The target here is a DUF1905 domain-containing protein from Agreia bicolorata, and the binder is a 63-residue minibinder. Structures and outcomes alike are computed, not measured, so read every binding effect as a prediction; whether any of these designs really binds is unknown.

Target sequence: MKPVIFDAQLYSLPSTNAWVFVSLPLDASDEIRERTSVPRPGFGSVYVTATIGSTTWTTSIFPESGGGPYVLPVKKTVRSAEGIAVGDTATVTVEIDLSRY

Starting binder sequence: MSLKERLEYLKRKAMRRYENEKDEEKKKKLYDMLIIIPAIGFEEDEEQMRKEIDEAKEELDKI

The predicted pose of the binder on its target:
């Protein structure tokens, strides 16, 4: 699958301010959901390689309730390295190894 | 219990709570925990991971 490149605003979830996320575009989320629909244990999360600026890390994206956009956690070490915080917009690249699915 | 074992325990507890919860407001909060808890596993710093596990446990217990 081609890398997904998008701009997104960093936000925290309503239930807590400790964890920060960005949402993937809906059209990319729909394609990812379709191409990773193989039954598997777990929550429906998808392993990804993510890049913001010069920082690349491995993590998972997670489905939102009701089938909306996937969300990507942006851990503190990445935010510190890139100098970004909740409310900032970042250019995000997400790559998926579909052979895992 | 190791940090990874604690994390797996929290994942299972949150999933069981979510599957059995009928209150829509609580179910939304439990779903947030199902996103947060697995994400902790990608934290490379053990001290930070422990803090996040402790915080996740406290948040889950409040629901």
């Amino acid at each position: 699958m081609k890398p997904v490149i998008f701009d997104a605003q960093l936000y925290s979830l309503p239930s807590t301010n400790a964890w920060v996320f960005v949402s993937l575009p809906l059209d990319a989320s729909d394609e990812i959901r379709e191409r990773t629909s193989v039954p598997r244990p777990g929550f429906g999360s998808v392993y990804v390689t993510a890049t913001i600026g010069s920082t690349t890390w491995t993590t998972s994206i997670f489905p939102e309730s009701g089938g909306g956009p996937y969300v990507l956690p942006v851990k503190k070490t990445v935010r510190s390295a890139e100098g970004i915080a909740v409310g900032d917009t970042a250019t995000v690249t997400v790559e998926i190894d579909l052979s895992r699915y | 219990m190791s940090l990874k074992e604690r994390l797996e325990y929290l994942k299972r507890k949150a999933m069981r709570r979510y599957e059995n919860e009928k209150d829509e407001e609580k179910k939304k909060k439990l779903y947030d925990m199902l996103i947060i808890i697995p994400a902790i596993g990608f934290e490379e710093d053990e001290e930070q991971m422990r803090k996040e596990i402790d915080e996740a446990k406290e948040e889950l217990d409040k629901i």

The starting design is a small helical protein, and its second helix does most of the work. Along that helix, binder Ile35 sits against target Phe21, Phe62 and Val71, while Ile36 and Ile40 lean on target Trp19. Tyr31 lies over target Phe43 and hydrogen-bonds to the backbone of Pro63 and Ser65. At the helix's end, binder Phe42 rests on target Tyr47, Thr59 and Ser60. Just beyond, Glu44 pairs with target Lys75. The third helix adds Glu52, Glu55 and Ala56, all against target Trp19.

Each design below changes the working design, meaning the best one so far. Its substitutions are carried forward only if it comes out better.

## Design 1

This one combines Tyr31Gly/Leu34Phe/Glu52Asp/Glu55Asp. For binding to the target, the set is predicted to be harmful, so the working design stays as it is. In the working design, Tyr31 covers target Phe43 and Glu64 and hydrogen-bonds to the backbone of Pro63 and Ser65, Leu34 also touches Phe43, and both glutamates lie against Trp19. The new model has no trustworthy placement, so its contacts can't be read. Gly31 has no side chain to replace what Tyr31 does, which probably hurts, but four changes came together and the blame can't be assigned.

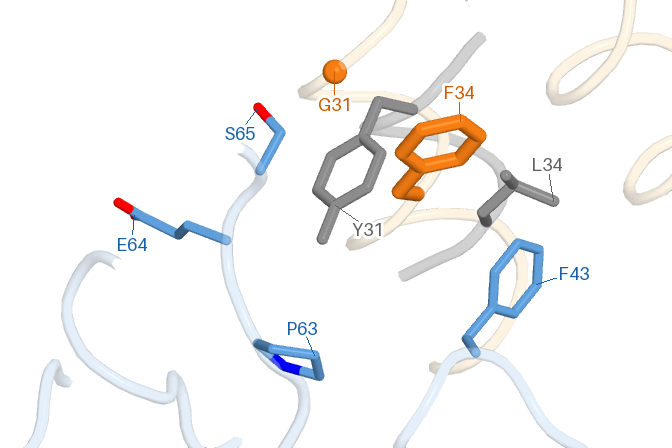
Close-up of Tyr31Gly and Leu34Phe near target Phe43, Pro63, Glu64 and Ser65, with the old side chains gray, the new ones orange and the target's residues blue. Only one of the repeated predictions is pictured each time, with dashes for its possible hydrogen bonds; the text counts only contacts that most of the models share.

## Design 2

The substitutions are Tyr31His/Ile35Phe/Glu43Lys. Under this set, predicted binding to the target is worse, and nothing is carried forward. Ile35 starts out in a greasy patch formed by target Phe21, Phe62 and Val71, and Tyr31 holds its place by Phe43. Glu43, in the loop after helix 2, makes only passing contact with target Lys75 and Thr77. The model again gives no reliable pose. One plausible factor is charge: Lys43 puts a positive group near the positive Lys75. The other two changes could matter as much.

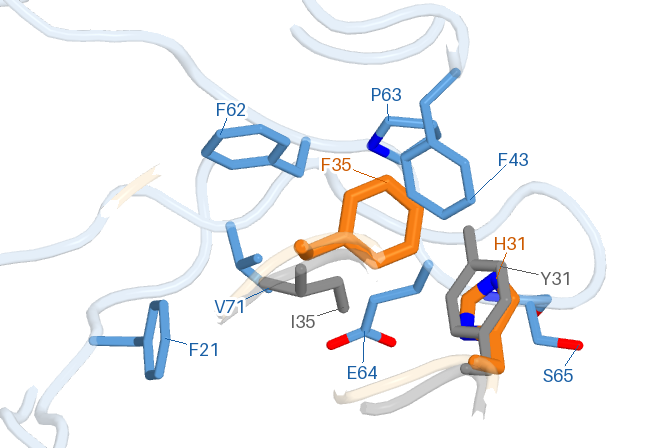
Close-up of Ile35Phe and Tyr31His, laid onto the earlier design's pose, near target Phe21, Phe43, Phe62 and Val71.

## Design 3

Here there is a single substitution, Glu55Asn. Glu55Asn / the target: no real effect predicted, and the working design is kept. Glu55 is on helix 3, where it lies against target Trp19. Asn55 is shorter and uncharged, and it makes no lasting contact with the target. Since the prediction hardly moves, the Glu55 contact with Trp19 probably carries little weight here.

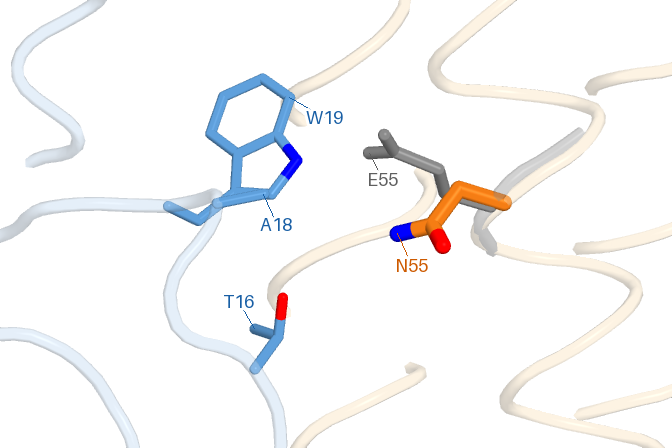
Close-up of Glu55Asn near target Thr16, Ala18 and Trp19.

## Design 4

Next come Asp32Arg/Ile36Ser/Glu52Phe. For binding to the target, this combination is predicted to be harmful, and the working design is unchanged. Before the change, Asp32 touches target Leu13, Ile36 packs between Leu13 and Trp19, and Glu52 also meets Trp19. The new pose is too uncertain to describe. Ser36 is small and polar where the target offers Leu13 and Trp19, so lost hydrophobic contact is a reasonable suspicion, though Arg32 and Phe52 remain suspects too.

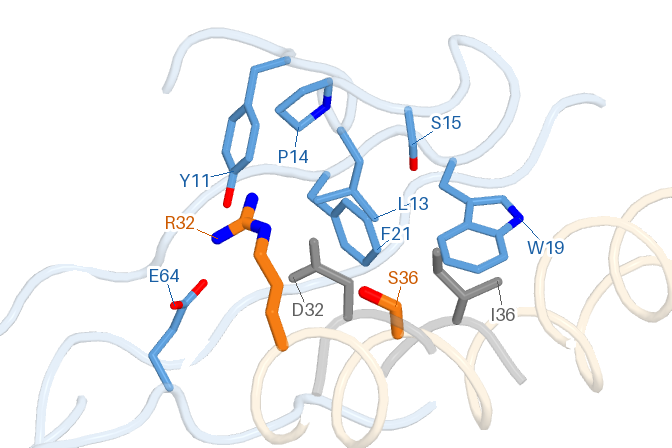
Close-up of Ile36Ser and Asp32Arg near target Leu13, Trp19, Phe21 and Glu64.

## Design 5

This design carries Ile35Leu/Glu52Pro. Under the pair, predicted binding is worse, and neither substitution is kept. Ile35 is the residue set against target Phe21, Phe62 and Val71, and Glu52 sits on Trp19 from helix 3. No dependable pose comes out, so the new contacts are unknown. Leucine is as greasy as isoleucine, whereas proline tends to disrupt a helix, so Pro52 may be the larger problem. The pair was not separated, so that stays a guess.

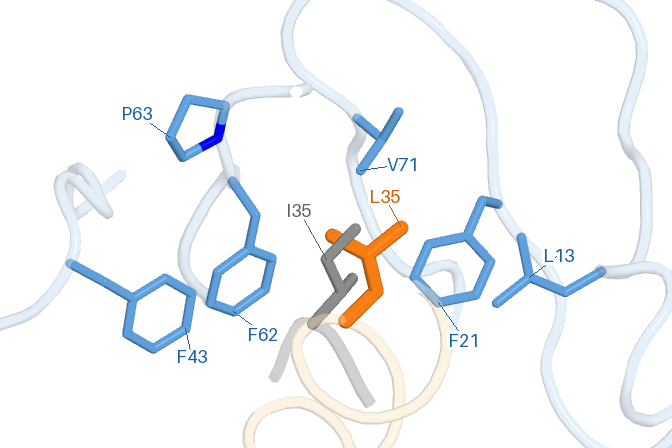
Close-up of Ile35Leu near target Phe21, Phe62 and Val71.

## Design 6

The substitutions are Ile36Val/Glu59Asp. Ile36Val/Glu59Asp / the target: predicted to make no clear difference, so the working design stays. Val36 gives up target Leu13 but still packs on Trp19, and it adds Thr16 and Phe21. On helix 3, Glu59 only grazes target Ser15, while Asp59 hydrogen-bonds to Thr16. Binder Ala39 also gains Trp19, as Glu55 loses it. The gains and losses may simply offset each other.

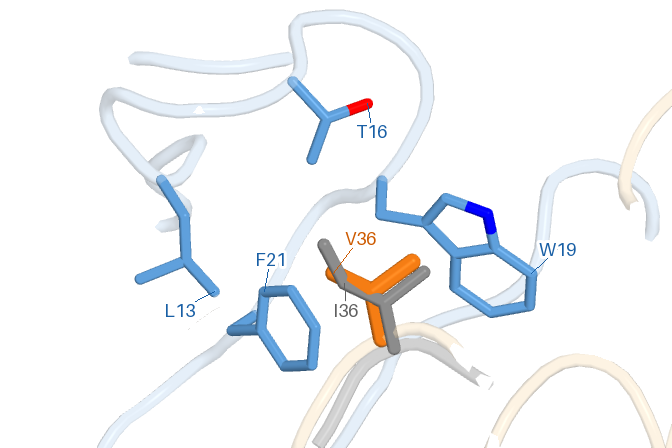
Close-up of Ile36Val near target Leu13, Thr16, Trp19 and Phe21.

## Design 7

Now Glu24Pro/Lys51Glu, at the start of helix 2 and on helix 3. For binding to the target, the pair is predicted to be inconsequential, and it is not carried forward. Neither original residue has a steady contact with the target, and neither replacement gains one. With no contact changed at either site, a flat result is what you'd expect.

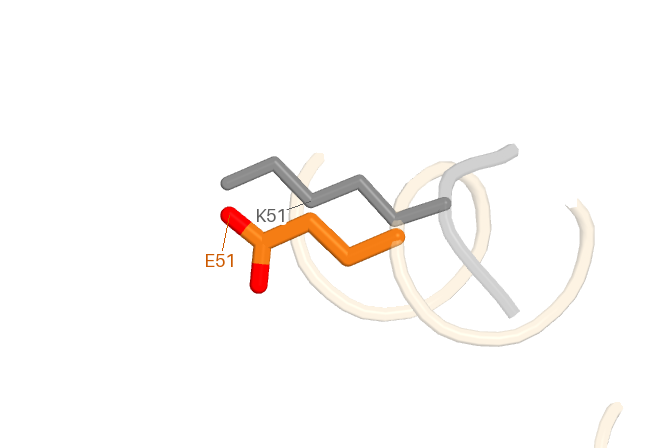
Close-up of Lys51Glu, with no target residue close enough to be drawn.

## Design 8

Ile36Val returns, this time alone. Under Ile36Val, predicted binding is about the same, and the working design keeps Ile36. Valine trades target Leu13 for Phe21 and holds on to Trp19. Both side chains are hydrophobic and branched, differing by one carbon, which probably explains why the target side tolerates either.

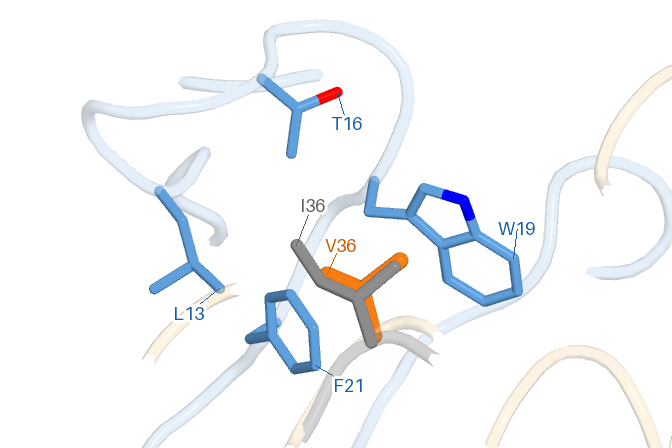
Close-up of Ile36Val, as a lone substitution, near target Leu13, Trp19 and Phe21.

## Design 9

Glu55Asp is the only substitution. Glu55Asp / the target: essentially neutral by prediction, and the working design is retained. The shorter Asp55 keeps the negative charge but loses steady contact with target Trp19. Elsewhere, binder Phe42 picks up target Thr58. As with Asn55, losing the Trp19 contact costs little, which suggests that position 55 is forgiving.

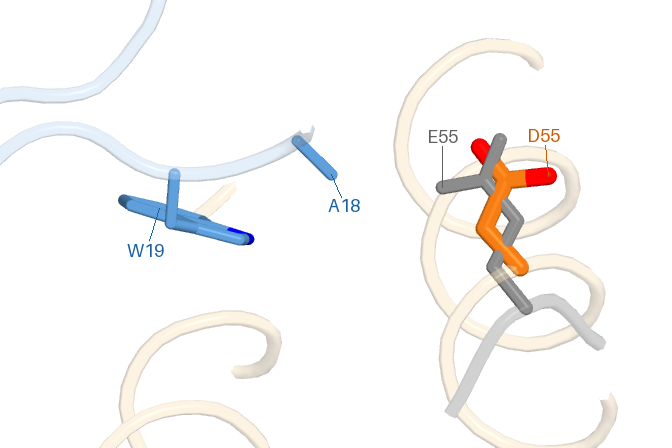
Close-up of Glu55Asp near target Ala18 and Trp19.

## Design 10

This design joins Asp32Phe/Ile36Val/Glu44Lys/Glu55Asp. For binding to the target, the set is predicted to be inconsequential, so none of it is kept. Phe32 reaches target Tyr11, Leu13 and Phe21, far more than Asp32's touch on Leu13. Against that, Lys44 loses the salt bridge between Glu44 and target Lys75, as expected when two positive charges face each other. The binder also shifts, and Tyr31 gives up its contacts with Ser65. The aromatic gain at 32 may be paid for elsewhere.

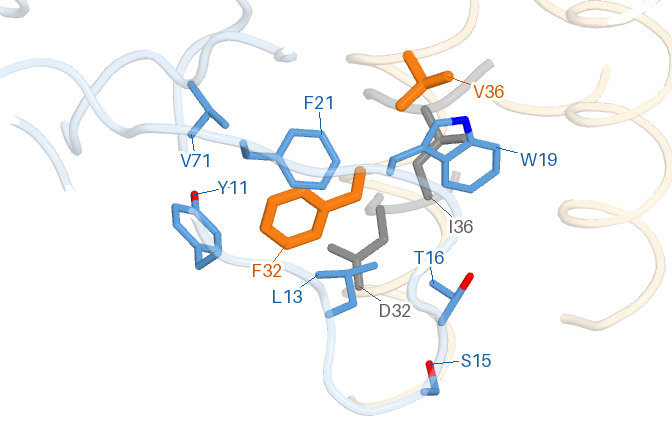
Close-up of Ile36Val and Asp32Phe near target Tyr11, Leu13, Trp19 and Phe21.

## Design 11

The substitutions are Asp32Tyr/Ile35Met/Pro38Lys/Glu59Asp. Under this set, predicted binding to the target is better, and all four become part of the working design. Tyr32 packs on target Leu13 and Phe21 and hydrogen-bonds to Tyr11 and Glu64. Met35 keeps Phe62 and Val71 but drops Phe21. Lys38 stays on Phe62 and adds a hydrogen bond to Ser45, and Asp59 hydrogen-bonds to Trp19. The binder shifts, Tyr18 gains target Phe43, and Tyr31 loses its hydrogen bond to Ser65. Tyrosine's mix of ring and hydroxyl seems to suit this spot, but the four changes aren't separated.

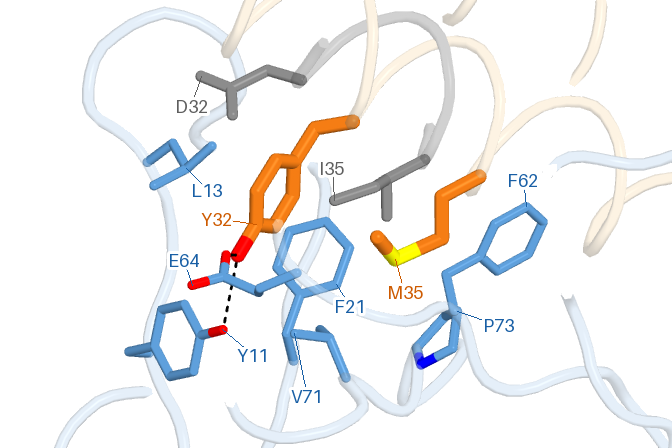
Close-up of Ile35Met and Asp32Tyr near target Tyr11, Leu13, Phe62, Glu64 and Val71.

## Design 12

Two helix 3 residues change: Lys51Glu/Glu58Arg. Lys51Glu/Glu58Arg / the target: predicted favorable, and both are carried forward. In the new working design, Lys51 sits near target Lys76, positive beside positive. Glu51 removes that clash, though this model shows no steady contact for it. Residue 58 doesn't meet the target before or after. Relief of the like-charge repulsion is the likeliest reason, but the pair came together.

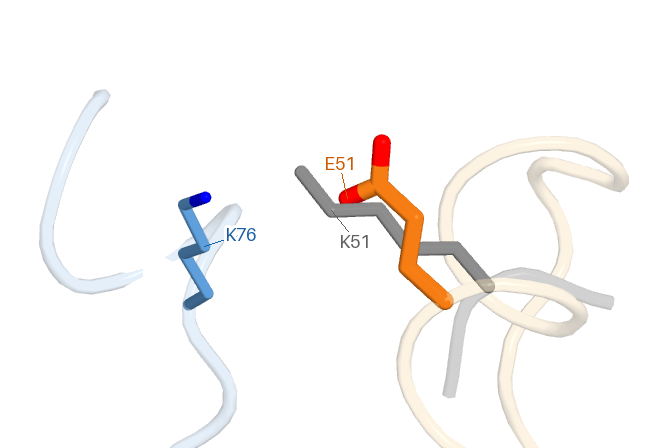
Close-up of Lys51Glu near target Lys76.

## Design 13

One substitution again, Lys29Ala, early in helix 2. For binding to the target, Lys29Ala is predicted to be beneficial, and it joins the working design. Lys29 has no steady contact, while Ala29 lightly meets target Ser15 and Thr16. Nearby, Tyr32 gains Val71 and Ile36 gains Thr16, though Lys38 loses its hydrogen bond to Ser45. It may be that a small, uncharged residue fits this edge more easily than a long, charged one.

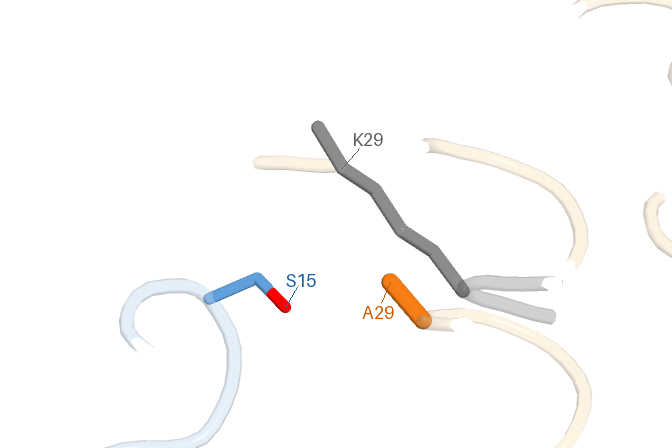
Close-up of Lys29Ala near target Ser15.

## Design 14

Met33Gln is tested by itself. Under Met33Gln, predicted binding is worse, and Met33 stays. Met33 packs on target Thr16; Gln33 has no steady contact. Ile36 also lets go of Thr16. Ala39 gains Trp19 and Asp59 gains a hydrogen bond to Thr16, yet these don't make up the difference. Swapping a greasy side chain for a polar one of similar length probably weakens the packing here.

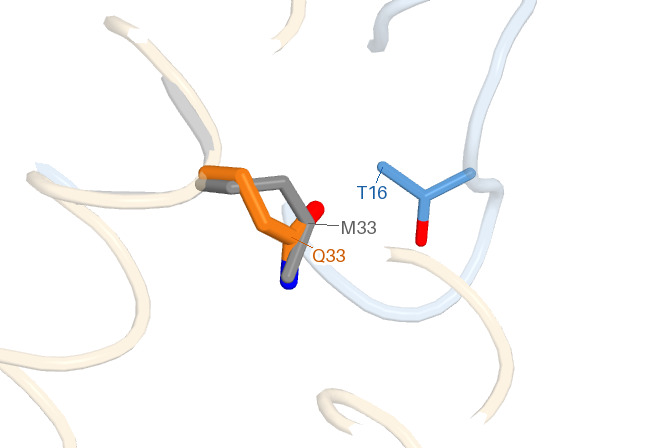
Close-up of Met33Gln near target Thr16.

## Design 15

The set is Met15Leu/Ile36Phe/Phe42Ser/Glu55Leu. Met15Leu/Ile36Phe/Phe42Ser/Glu55Leu / the target: strongly unfavorable by prediction, and the working design is untouched. Phe42 packs on target Tyr47, Thr58, Thr59 and Ser60. Ser42 loses all of that, leaving only a hydrogen bond from its backbone to Lys75. Phe36 keeps Trp19 but drops Thr16 and Phe21, while Leu15 and Leu55 hold their old contacts with Phe43 and Ala18. The lost aromatic bulk at 42 is the most visible damage, though Phe36 may share in it.

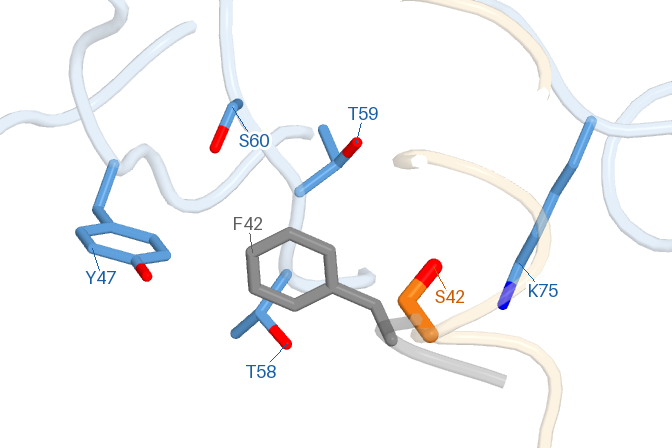
Close-up of Phe42Ser near target Tyr47, Thr58, Thr59, Ser60 and Lys75.

## Design 16

This round brings Lys38Met/Phe42Gln/Glu51Asp/Asp59Ser. For binding to the target, the set is predicted to make little difference, so it is dropped. Gln42 still packs on target Tyr47 and Thr59 and hydrogen-bonds to Ser60. Met38 trades Ser60 for Phe43 while keeping Phe62. Asp51 loses the salt bridge that Glu51 makes with Lys76, and Ser59 gains a hydrogen bond to Trp19. Gln42's new polar contacts may partly repay the lost ring.

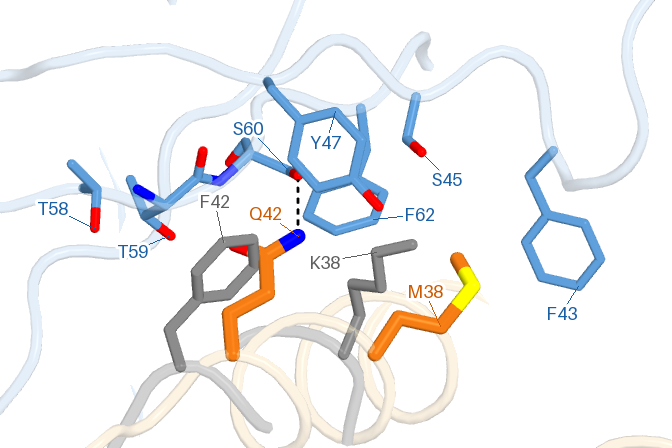
Close-up of Phe42Gln and Lys38Met near target Phe43, Tyr47, Thr59, Ser60 and Phe62.

## Design 17

The substitutions are Ile36Val/Glu47Ala/Asp61Asn. Under this trio, predicted binding is better, and all three enter the working design. Val36 keeps target Trp19 and Phe21 and lets go of Thr16. Residues 47 and 61, both on helix 3, don't steadily touch the target in either version. The contacts don't explain the gain, and Ile36Val alone was neutral in an earlier background.

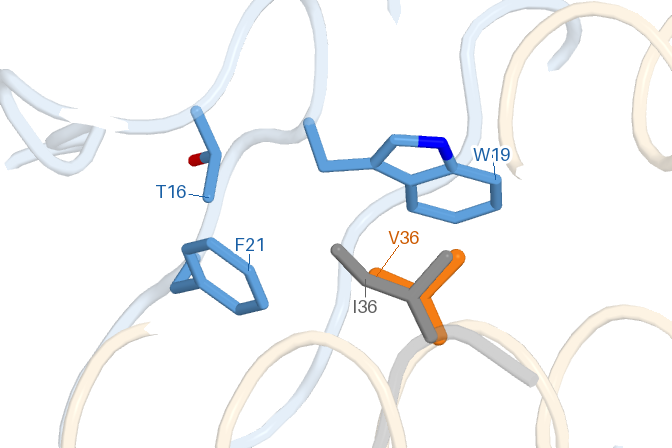
Close-up of Ile36Val near target Thr16, Trp19 and Phe21.

## Design 18

Here come Lys28Met/Ala29Asn/Glu43Asp/Ile63Phe. Lys28Met/Ala29Asn/Glu43Asp/Ile63Phe / the target: predicted to be heavily unfavorable, and none is kept. Asn29 packs on target Leu13 and hydrogen-bonds to Ser15, so it gains contacts. But Asp43 only grazes Lys75, where Glu43 forms a salt bridge, and Met28 and Phe63 hold nothing steadily. Tyr32 also loses its hydrogen bond to Tyr11, and Glu51 its salt bridge with Lys76. Weakened charge pairing is a likely contributor, with no way to single out one substitution.

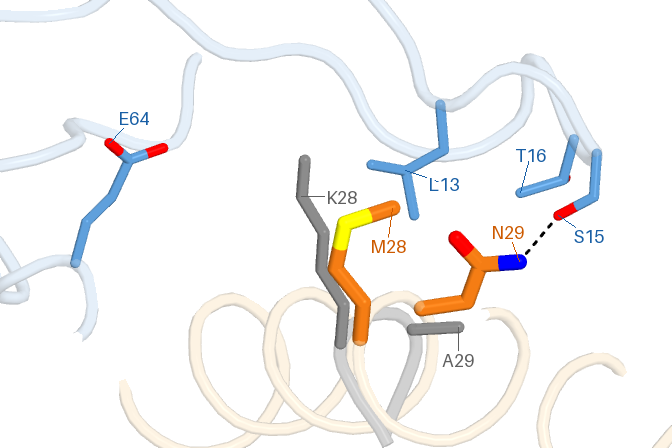
Close-up of Ala29Asn and Lys28Met near target Leu13, Ser15, Thr16 and Glu64.

## Design 19

Ala39Leu stands alone. For binding to the target, Ala39Leu is predicted to be harmful, and Ala39 remains. Leu39 actually touches more, adding target Trp19 and Phe62 to Pro73. The cost appears around it: Tyr18 loses Phe43, Lys38 loses Ser60 and Phe42 loses Tyr47. The larger side chain probably crowds its neighbors out of place.

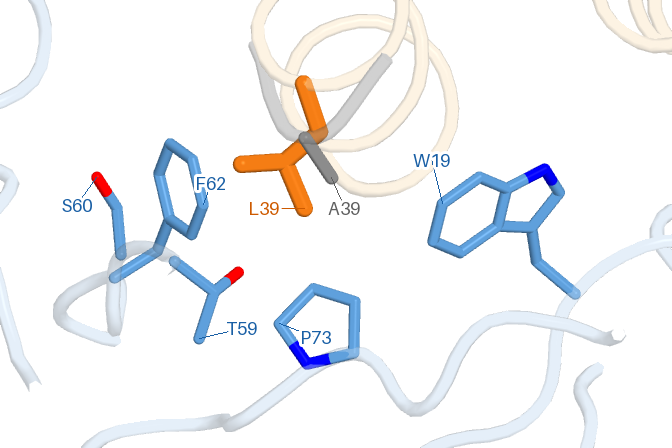
Close-up of Ala39Leu near target Trp19, Phe62 and Pro73.

## Where it ends up

The best design overall is design 17, predicted to be far better than the starting one.

Final binder sequence: MSLKERLEYLKRKAMRRYENEKDEEKKKALYYMLMVIKAIGFEEDEAQMREEIDEAKRDLNKI

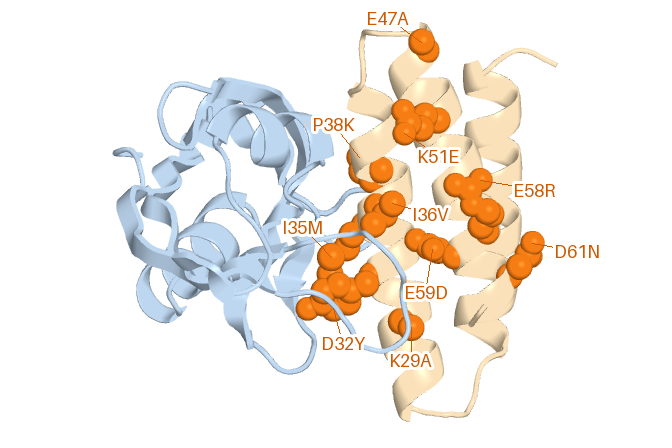
The whole final complex, target pale blue and binder pale orange, with the side chains that differ from the start shown as orange spheres.

## What this target wants from a binder

The predictions favor a hydrophobic second helix with a few well-placed polar groups. Position 32 looks best as tyrosine, which can both pack on Leu13 and Phe21 and hydrogen-bond to Tyr11 and Glu64; phenylalanine packs there too, but its set came out flat. Position 36 wants a modest branched side chain, valine or isoleucine, against Trp19. Serine and phenylalanine there appear only in losing combinations. Position 35 accepts methionine against Phe62 and Val71.

Keep methionine at 33 and alanine at 39, since single substitutions support both: polarity hurts at the first and bulk at the second. Alanine at 29 also has a single substitution behind it. At 42, phenylalanine fills the site by Tyr47 and Thr59. Glutamine may be tolerated, while serine belongs to a badly losing set. Keeping Tyr31 by Phe43 seems prudent, though its replacements were never tested alone.

Around Lys75 and Lys76, the favored side chains are negative, with glutamate at 43 and 51. Avoid placing lysine there. Position 55 is more relaxed, as asparagine and aspartate each cost little. Finally, don't judge a substitution by its own contacts alone: Leu39 gains some and still loses overall.